User: My starting design is a 92-residue minibinder against a transglutaminase superfamily protein from an unclassified Isoptericola. How does it sit?

Target: MSPRRQVGGLLRAARSGLVYLVAETGLRTVGLRRTAAVLGLRLGGAPGTTPRAAFDTARLTAGELRRLRIDRRVLRLRWVNGTCLRTALVLGHSLRSRDPQIVLGVRRDDGGHIRAHAWLRIDGTDLDPEGAAWLYREFEQAQTTGGSA

Starting design: NEFEKFEEKILSASSEEELIKQAKKFLKFAKREFKKAKKSGNSKELREFARQFGKVFLEFLVQFKNGGENSKEAQDLMIEFFEFYKEIKEEL

Computed backbone of the complex, before any changes:
Amino acid sequence: MSPRRQVGGLLRAARSGLVYLVAETGLRTVGLRRTAAVLGLRLGGAPGTTPRAAFDTARLTAGELRRLRIDRRVLRLRWVNGTCLRTALVLGHSLRSRDPQIVLGVRRDDGGHIRAHAWLRIDGTDLDPEGAAWLYREFEQAQTTGGSA
Amino acid sequence: NEFEKFEEKILSASSEEELIKQAKKFLKFAKREFKKAKKSGNSKELREFARQFGKVFLEFLVQFKNGGENSKEAQDLMIEFFEFYKEIKEEL
Repeated sequence: MSPRRQVGGLLRAARSGLVYLVAETGLRTVGLRRTAAVLGLRLGGAPGTTPRAAFDTARLTAGELRRLRIDRRVLRLRWVNGTCLRTALVLGHSLRSRDPQIVLGVRRDDGGHIRAHAWLRIDGTDLDPEGAAWLYREFEQAQTTGGSA
Repeated sequence: NEFEKFEEKILSASSEEELIKQAKKFLKFAKREFKKAKKSGNSKELREFARQFGKVFLEFLVQFKNGGENSKEAQDLMIEFFEFYKEIKEEL
């Protein structure tokens, strides 16, 4: 491993960590809507009844794939609160040029408890590192007016 | 406006107990506002109510994911929110 490659890897990891800190702080201080906007994501929630296809990661550049791998490694560190919500925000920021949406959904588990999950949507297809988005009913905002405002 | 105030209180809740308290107050307020919006007969007013409710409900869902999923009281309240939201959408 060359010194130049080690420095590049450390810088990319540090950037991922900073984006995580922005997501964590934003979620605690200004809420999801503003945090997502700051990070370059839109809120999802458009009505949809059709089966949703998984996002085709072959569409990503090698640089984007590397960025996402680093993001996921940082989010798996034990002192990082790498919940699905933080993961969606950090990965979505890395893919912000692709106009990602962050989507929330709910399901009932086997015990009847409501569970929430978050993932990304790009061009109408779902990008969920956990592969679980299909299990959830998407939270639909009654009136999404972001385009008119 | 009152919706923004509730959104801020839900966001800034420092404990699960405070979160539940504020969400309960919001739900009561929202049910009163829903009746007013329905009585008006104005579909634009009803859609604006639904939009405002959805914004606050979204933030409650975020806070619920952050620390309320394992609370029986928070679970019961979330069920109430979804039942009410369904009622709102049926009127649109």

Model: Binder helix 3 lies across target Leu32, Leu43, Leu104, Val106 and Phe139. Helix 4 reaches from target Ile114 to Ala142, and helix 1 touches target Thr29 through Gly31. All structures and binding changes here are computed, not measured. The best design so far, initially this one, is the reference for each new design.

User: Take Q75H+Y85W. Binder Gln75 touches target His113 and hydrogen-bonds to the Ile114 backbone; binder Tyr85 touches target Phe139 and bonds to the Glu140 and Ala142 backbones. Is it correct that this design outperforms the reference?

Model: No, it is predicted to underperform badly. His75 keeps the glutamine's contacts, while Trp85 keeps only packing against target Ala142. Binder Glu69 and Asn70 also lose hydrogen bonds. Neither mutation can be blamed separately.

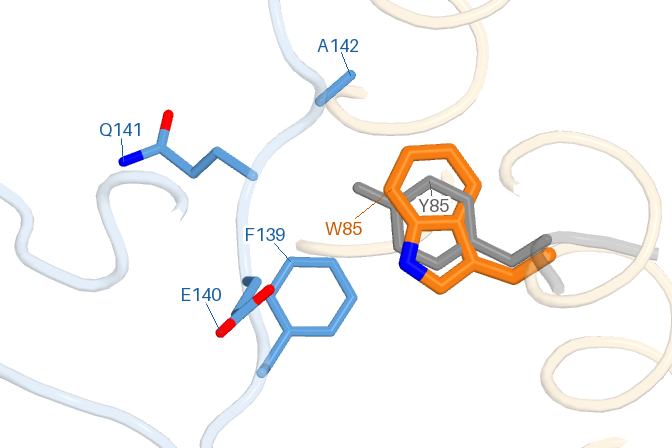
Y85W beside target Phe139 to Ala142, with the old side chain gray, the new one orange and target residues blue. In every panel, a dashed line is a polar contact in that particular model; the text goes by what most predictions agree on, which may be fewer bonds.

User: Binder Ala50 grazes target Ala142, and Gln75 holds target His113 and Ile114. Any binding penalty from A50H+Q75F?

Model: Yes, a large predicted penalty. The binder cannot be placed reliably, so contacts offer no explanation, though both larger side chains may be hard to accommodate.

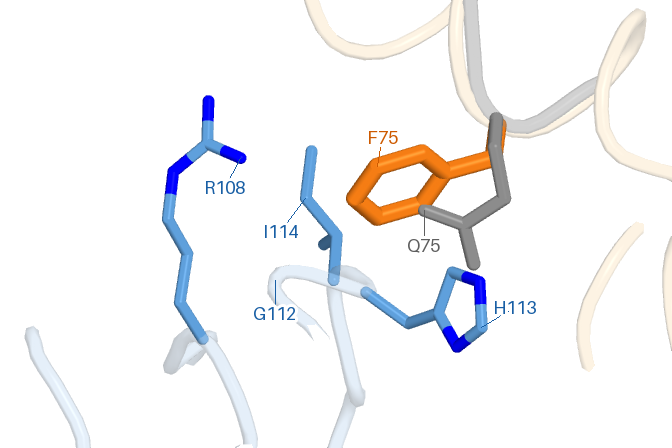
Q75F overlaid on the reference pose, near target Arg108, His113 and Ile114.

User: Binder Glu69 touches target Arg115 and bonds to the Ala116 backbone, while Tyr85 lies against target Phe139 and Ala142. How does E69S+Y85P look for binding?

Model: Poor; predicted binding deteriorates sharply, with no dependable pose. Proline lacks the backbone hydrogen that helices use, so it may disturb helix 4.

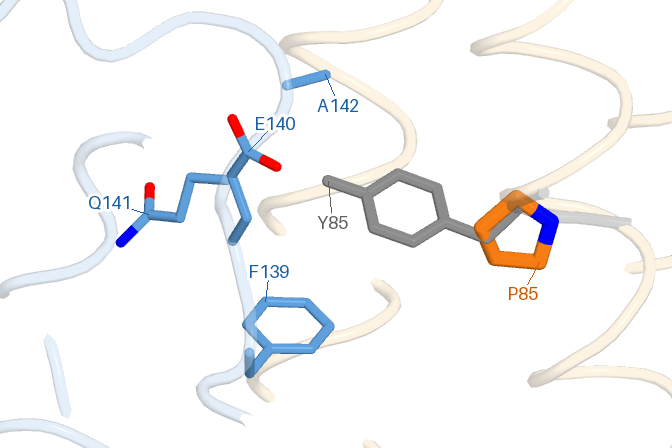
Y85P overlaid on the reference pose, beside target Phe139 to Ala142.

User: L11M+E69L changes binder Leu11, against target Thr29, Val30 and Gly31, and Glu69, against target Arg115 and Ala116. Does it outperform the reference?

Model: No, it falls far short in the predictions. Met11 keeps target Val30 and Gly31 but loses Thr29, and Leu69 makes no lasting contact. Leucine may be a poor substitute for an acid beside an arginine.

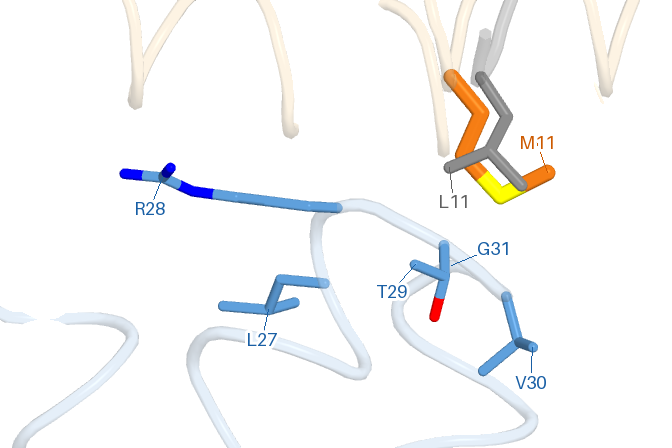
L11M alongside target Leu27 to Gly31.

User: Binder Val62 rests on target Leu32, and Met78 on target Ile114. Any penalty from V62T+M78I?

Model: Yes, a heavy computed penalty. Thr62 touches target Leu32 and Leu85, but Ile78 scarcely reaches Ile114, and binder Lys65 loses target Ala116. A hydroxyl among leucines and a shorter reach at 78 could both contribute.

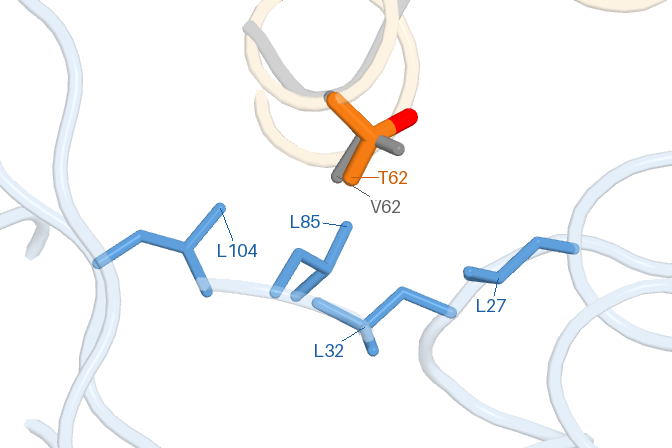
V62T among target Leu27, Leu32, Leu85 and Leu104.

User: Binder Phe64 and Ile79 both press against target Ile114. How does F64Y+I79D look?

Model: Poor; modelled binding drops steeply. Tyr64 adds a hydrogen bond to the target Ile114 backbone, and Asp79 trades its packing for a salt bridge with target Arg108. Binder Glu69 and Asn70 lose hydrogen bonds, so the new polar contacts may not repay what is disturbed.

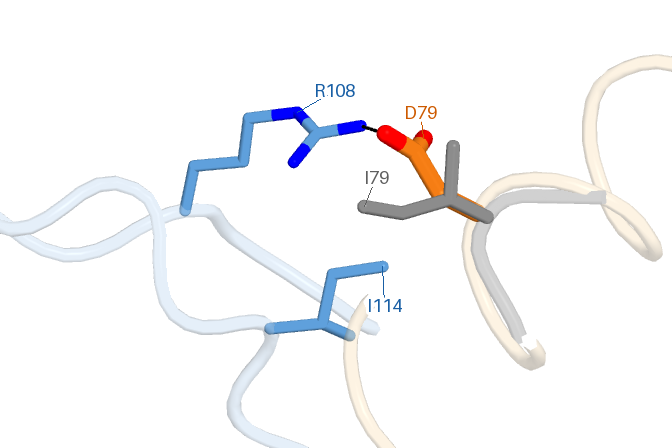
I79D with target Arg108 and Ile114.

User: Binder Asn66 hydrogen-bonds to target Arg86, and Gln75 to the target Ile114 backbone. Is it fair to say N66F+Q75V beats the reference?

Model: No, it is predicted to do far worse. Phe66 nestles among target Cys84, Leu85, Leu104 and Ala116 to Ala118, but binder Lys65 and Glu69 lose their bonds to Ala116. Val75 touches target Ile114 without bonding. The ring may gain its packing at its neighbors' expense.

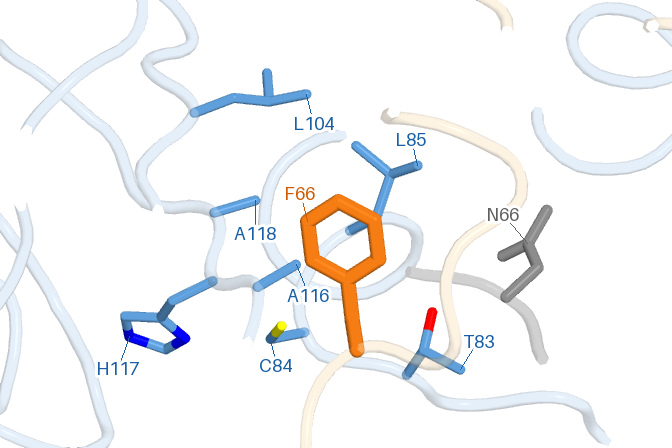
N66F near target Cys84, Leu85, Leu104 and His117, with the old binder overlaid on the new pose.

User: Binder Ala50 skims target Ala142, while Glu59 touches target Gly31 and bonds to the Leu32 backbone. Any penalty from A50S+E59P?

Model: Yes, a severe one is predicted, and no trustworthy pose emerges. Proline within helix 3 is the likelier cause, although the pair does not isolate it.

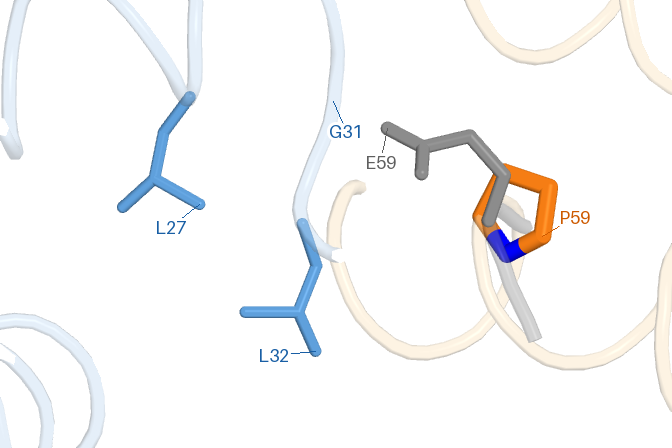
E59P near target Leu27, Gly31 and Leu32.

User: Binder Leu58 contacts target Leu43, Leu104 and Phe139, while Lys65 touches target Ala116 and bonds to its backbone. How does L58M+K65M look?

Model: Promising: predicted binding improves greatly, and this becomes the reference. Met58 exchanges target Leu104 for Leu32, keeping Leu43 and Phe139. Met65 gives up the hydrogen bond but lies against target Leu104, Ala116 and His117, and binder Glu69 gains a salt bridge with target Arg115. Flexible, uncharged side chains plausibly suit this largely hydrophobic surface, though the credit belongs to the pair.

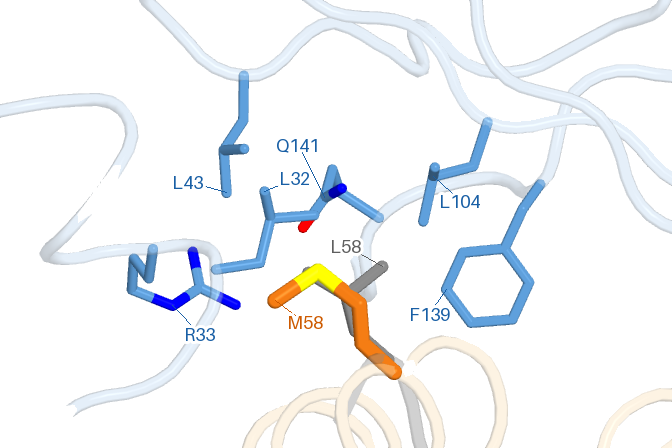
L58M among target Leu32, Leu43, Leu104 and Phe139.

User: Binder Val62 now touches target Leu32 and Leu85, and Glu69 pairs with target Arg115. Does V62D+E69D outperform the reference?

Model: No, computed binding is far weaker, and the placement is uncertain. Burying aspartate's charge among leucines is probably costly, and Asp69 has less reach than glutamate.

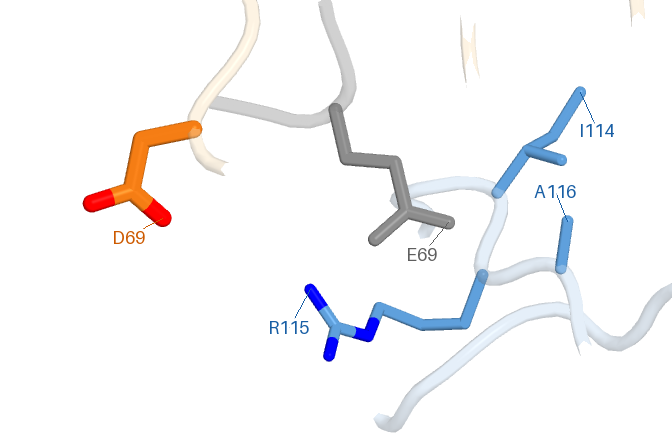
E69D overlaid on the reference pose, beside target Ile114, Arg115 and Ala116.

User: Binder Leu61 sits against target Leu104, Val106 and Phe139, and Phe64 against target Ile114. Any penalty from L61H+F64L?

Model: Yes, a large modelled penalty, with no reliable pose to inspect. Polar histidine presumably fits that hydrophobic cluster badly, and leucine may cover less of Ile114 than the ring does.

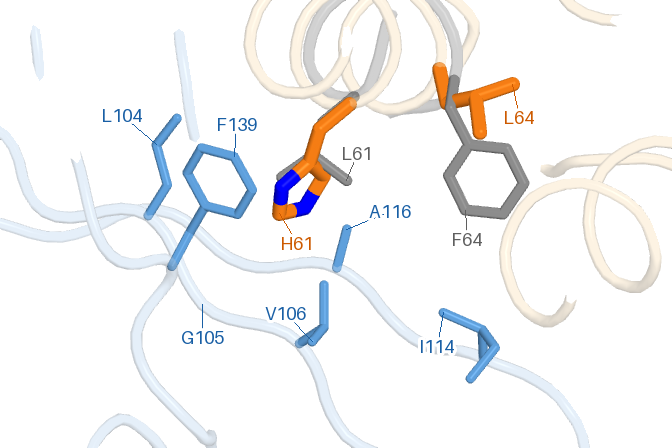
L61H+F64L with target Leu104, Val106, Ile114 and Phe139.

User: Binder Arg47 has no stable partner, while Met65 meets target Leu104, Ala116 and His117. How does R47N+M65Y look?

Model: Poor; expected binding deteriorates greatly. Asn47 stays unengaged. Tyr65 keeps target Ala116 but leaves Leu104 and His117 for Thr83, Cys84 and Leu85, bonding to the Cys84 backbone. Binder Met58 and Val62 lose some packing, suggesting that the rigid ring unsettles helix 3's fit.

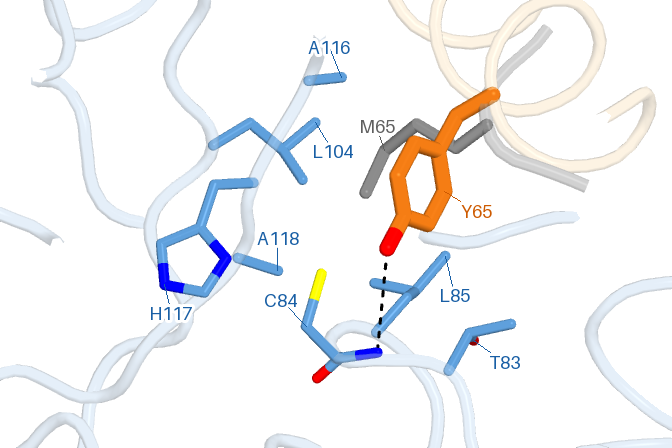
M65Y among target Thr83 to Leu85, Leu104 and Ala116 to Ala118.

User: Binder Glu17 makes no persistent target contact, and Asn66 bonds to target Arg86. Is it correct that E17K+N66L outperforms the reference?

Model: Yes, it is predicted to bind better and becomes the reference. Lys17 remains unengaged, while Leu66 settles against target Leu27. Binder Glu59 and Gln63 gain bonds to the target Arg33 and Leu27 backbones respectively, although Glu69 loses its salt bridge and hydrogen bond. Leu66 is the likelier contributor, perhaps by seating helix 3 more snugly near Leu27.

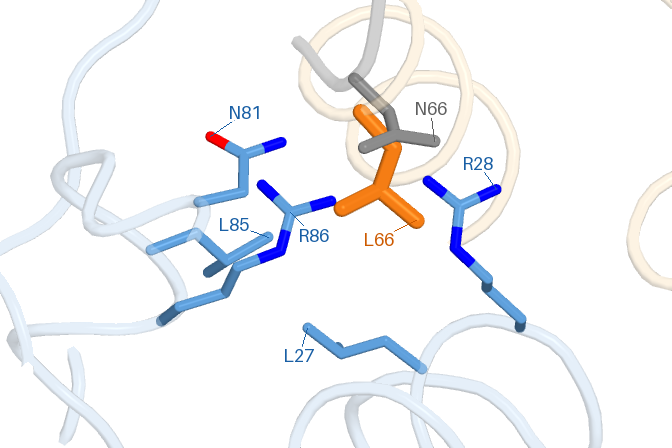
N66L near target Leu27, Leu85 and Arg86.

User: Binder Arg47 now touches target Thr144, and Leu66 rests on target Leu27. Any penalty from R47K+L66Q?

Model: Yes, a predicted penalty. Lys47 loses contact, and Gln66 bonds to target Arg86 as asparagine does. The backbone bonds just gained by binder Glu59 and Gln63 disappear, supporting the idea that position 66 does better against Leu27.

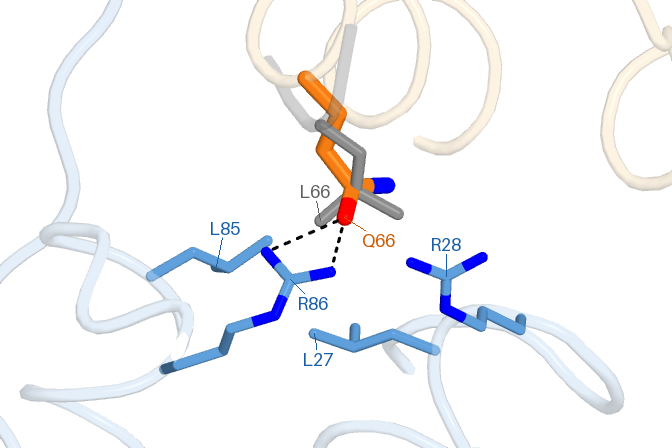
L66Q near target Leu27, Arg28, Leu85 and Arg86.

User: Binder Ile79 touches target Arg108 and Ile114, while Tyr85 engages target Phe139, Glu140 and Ala142. How does I79D+Y85W look?

Model: Unremarkable, with predicted binding about unchanged, so the reference stays. Asp79 forms a salt bridge with target Arg108, and Trp85 touches only Ala142. Both mutations appear in earlier large losses, so those may reflect their partners, F64Y and Q75H, or the different reference.

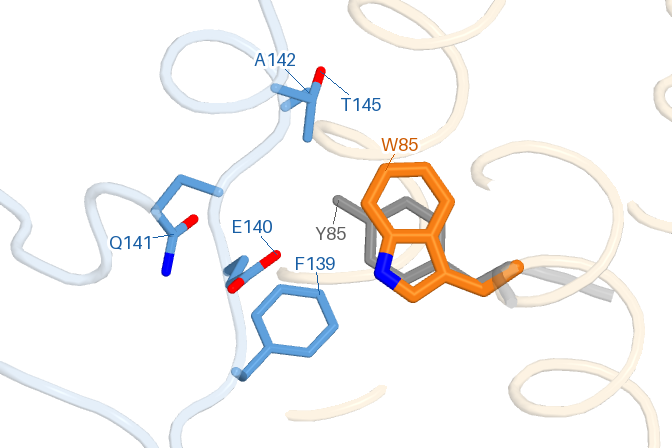
Y85W beside target Phe139 to Ala142 and Thr145.

User: Binder Leu11 touches target Val30 and Gly31, and Tyr85 bonds to the target Glu140 and Ala142 backbones. Does L11V+Y85F outperform the reference?

Model: No, computed performance is on par, and neither mutation is kept. Val11 adds target Thr29, while Phe85 retains only Phe139. The tyrosine's hydrogen bonds therefore seem dispensable here, unless Val11 compensates.

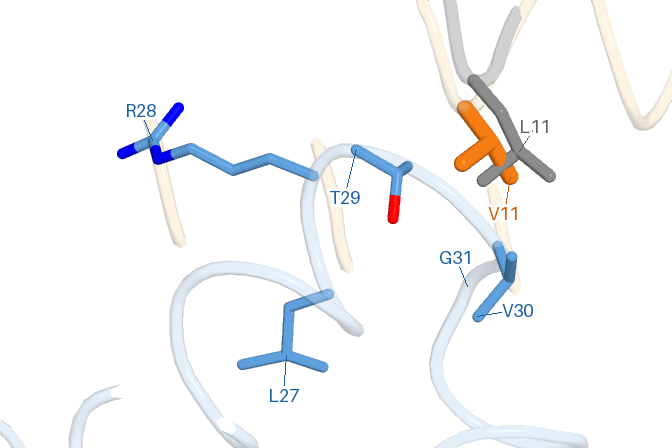
L11V alongside target Leu27 to Gly31.

User: Binder Lys55 brushes target Arg33, while Glu59 lies against target Gly31 and Leu32 and bonds to the Leu32 and Arg33 backbones. Any penalty from K55E+E59G?

Model: Yes, modelled binding weakens. Glu55 gains a salt bridge with target Arg33, but Gly59 holds nothing. The new charge pair apparently cannot replace the bonds to the backbone, and glycine may also loosen the helix.

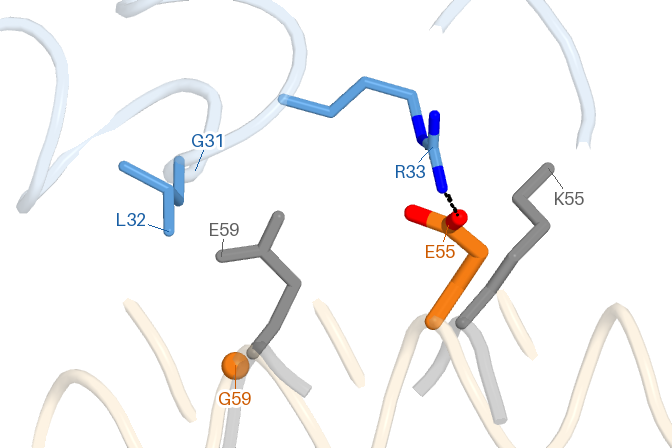
K55E+E59G with target Gly31, Leu32 and Arg33.

User: Binder Gln75 touches target His113 and Ile114, bonding to the latter's backbone, and Ile79 touches target Arg108 and Ile114. How does Q75L+I79A look?

Model: Poor; predicted binding deteriorates. Leu75 keeps only target His113, and Ala79 hardly reaches its partners. Binder Phe82 picks up target Ile114 and Glu83 pairs with target Arg108, but these gains seem too small to offset the lost grip.

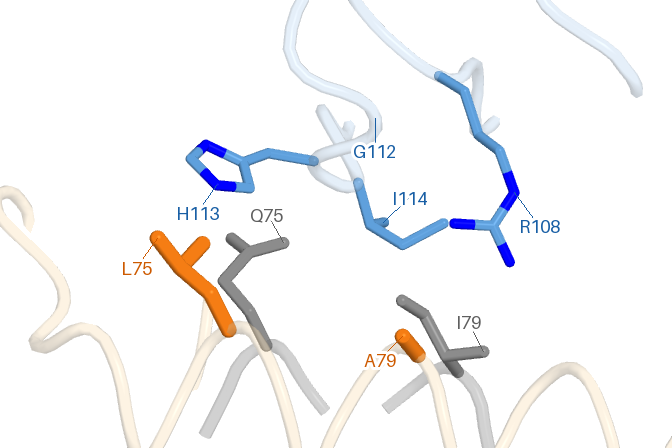
Q75L+I79A near target Arg108, Gly112, His113 and Ile114.

User: Which design comes out best overall?

Model: The one carrying E17K+L58M+K65M+N66L. It is predicted to bind far better than the start, with a confidently modelled interface.

Its sequence: NEFEKFEEKILSASSEKELIKQAKKFLKFAKREFKKAKKSGNSKELREFARQFGKVFMEFLVQFMLGGENSKEAQDLMIEFFEFYKEIKEEL

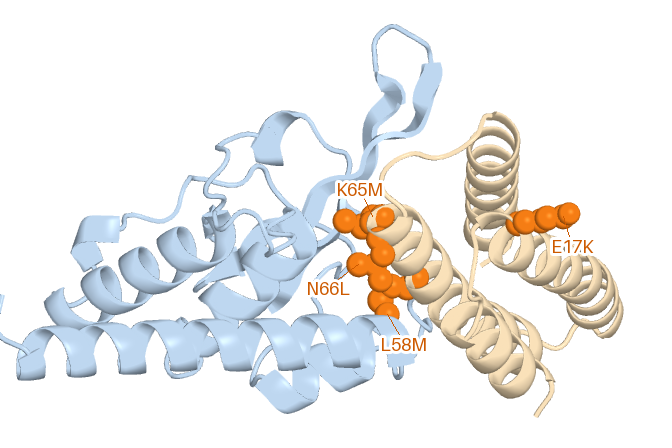
The whole final complex, with the target pale blue, the binder pale orange and side chains that differ from the start as orange spheres.

User: What does this target want from a binder?

Model: The predictions favor a hydrophobic face on binder helix 3: flexible methionines at 58 and 65, with Phe57, Leu61 and Val62, covering target Leu32, Leu43, Leu104, Val106 and Phe139, plus Leu66 against target Leu27. Binder Phe64, Met78 and Ile79 surround target Ile114, and Phe82 meets target Val106 and Phe139. The favored polar anchors are binder Glu59 and Gln75, which bond to the target backbone. Binder positions 11, 79 and 85 look more tolerant in the improved design, accepting valine, aspartate and other aromatics respectively.

Because the mutations come in pairs, individual preferences remain inferences. Still, the predictions argue against proline or glycine in the contacting helices, polar residues at 61 and 62, aromatic rings at 65 and 66, and replacing Gln75. They favor keeping the hydrophobic fit and backbone anchors intact over adding a salt bridge at their expense.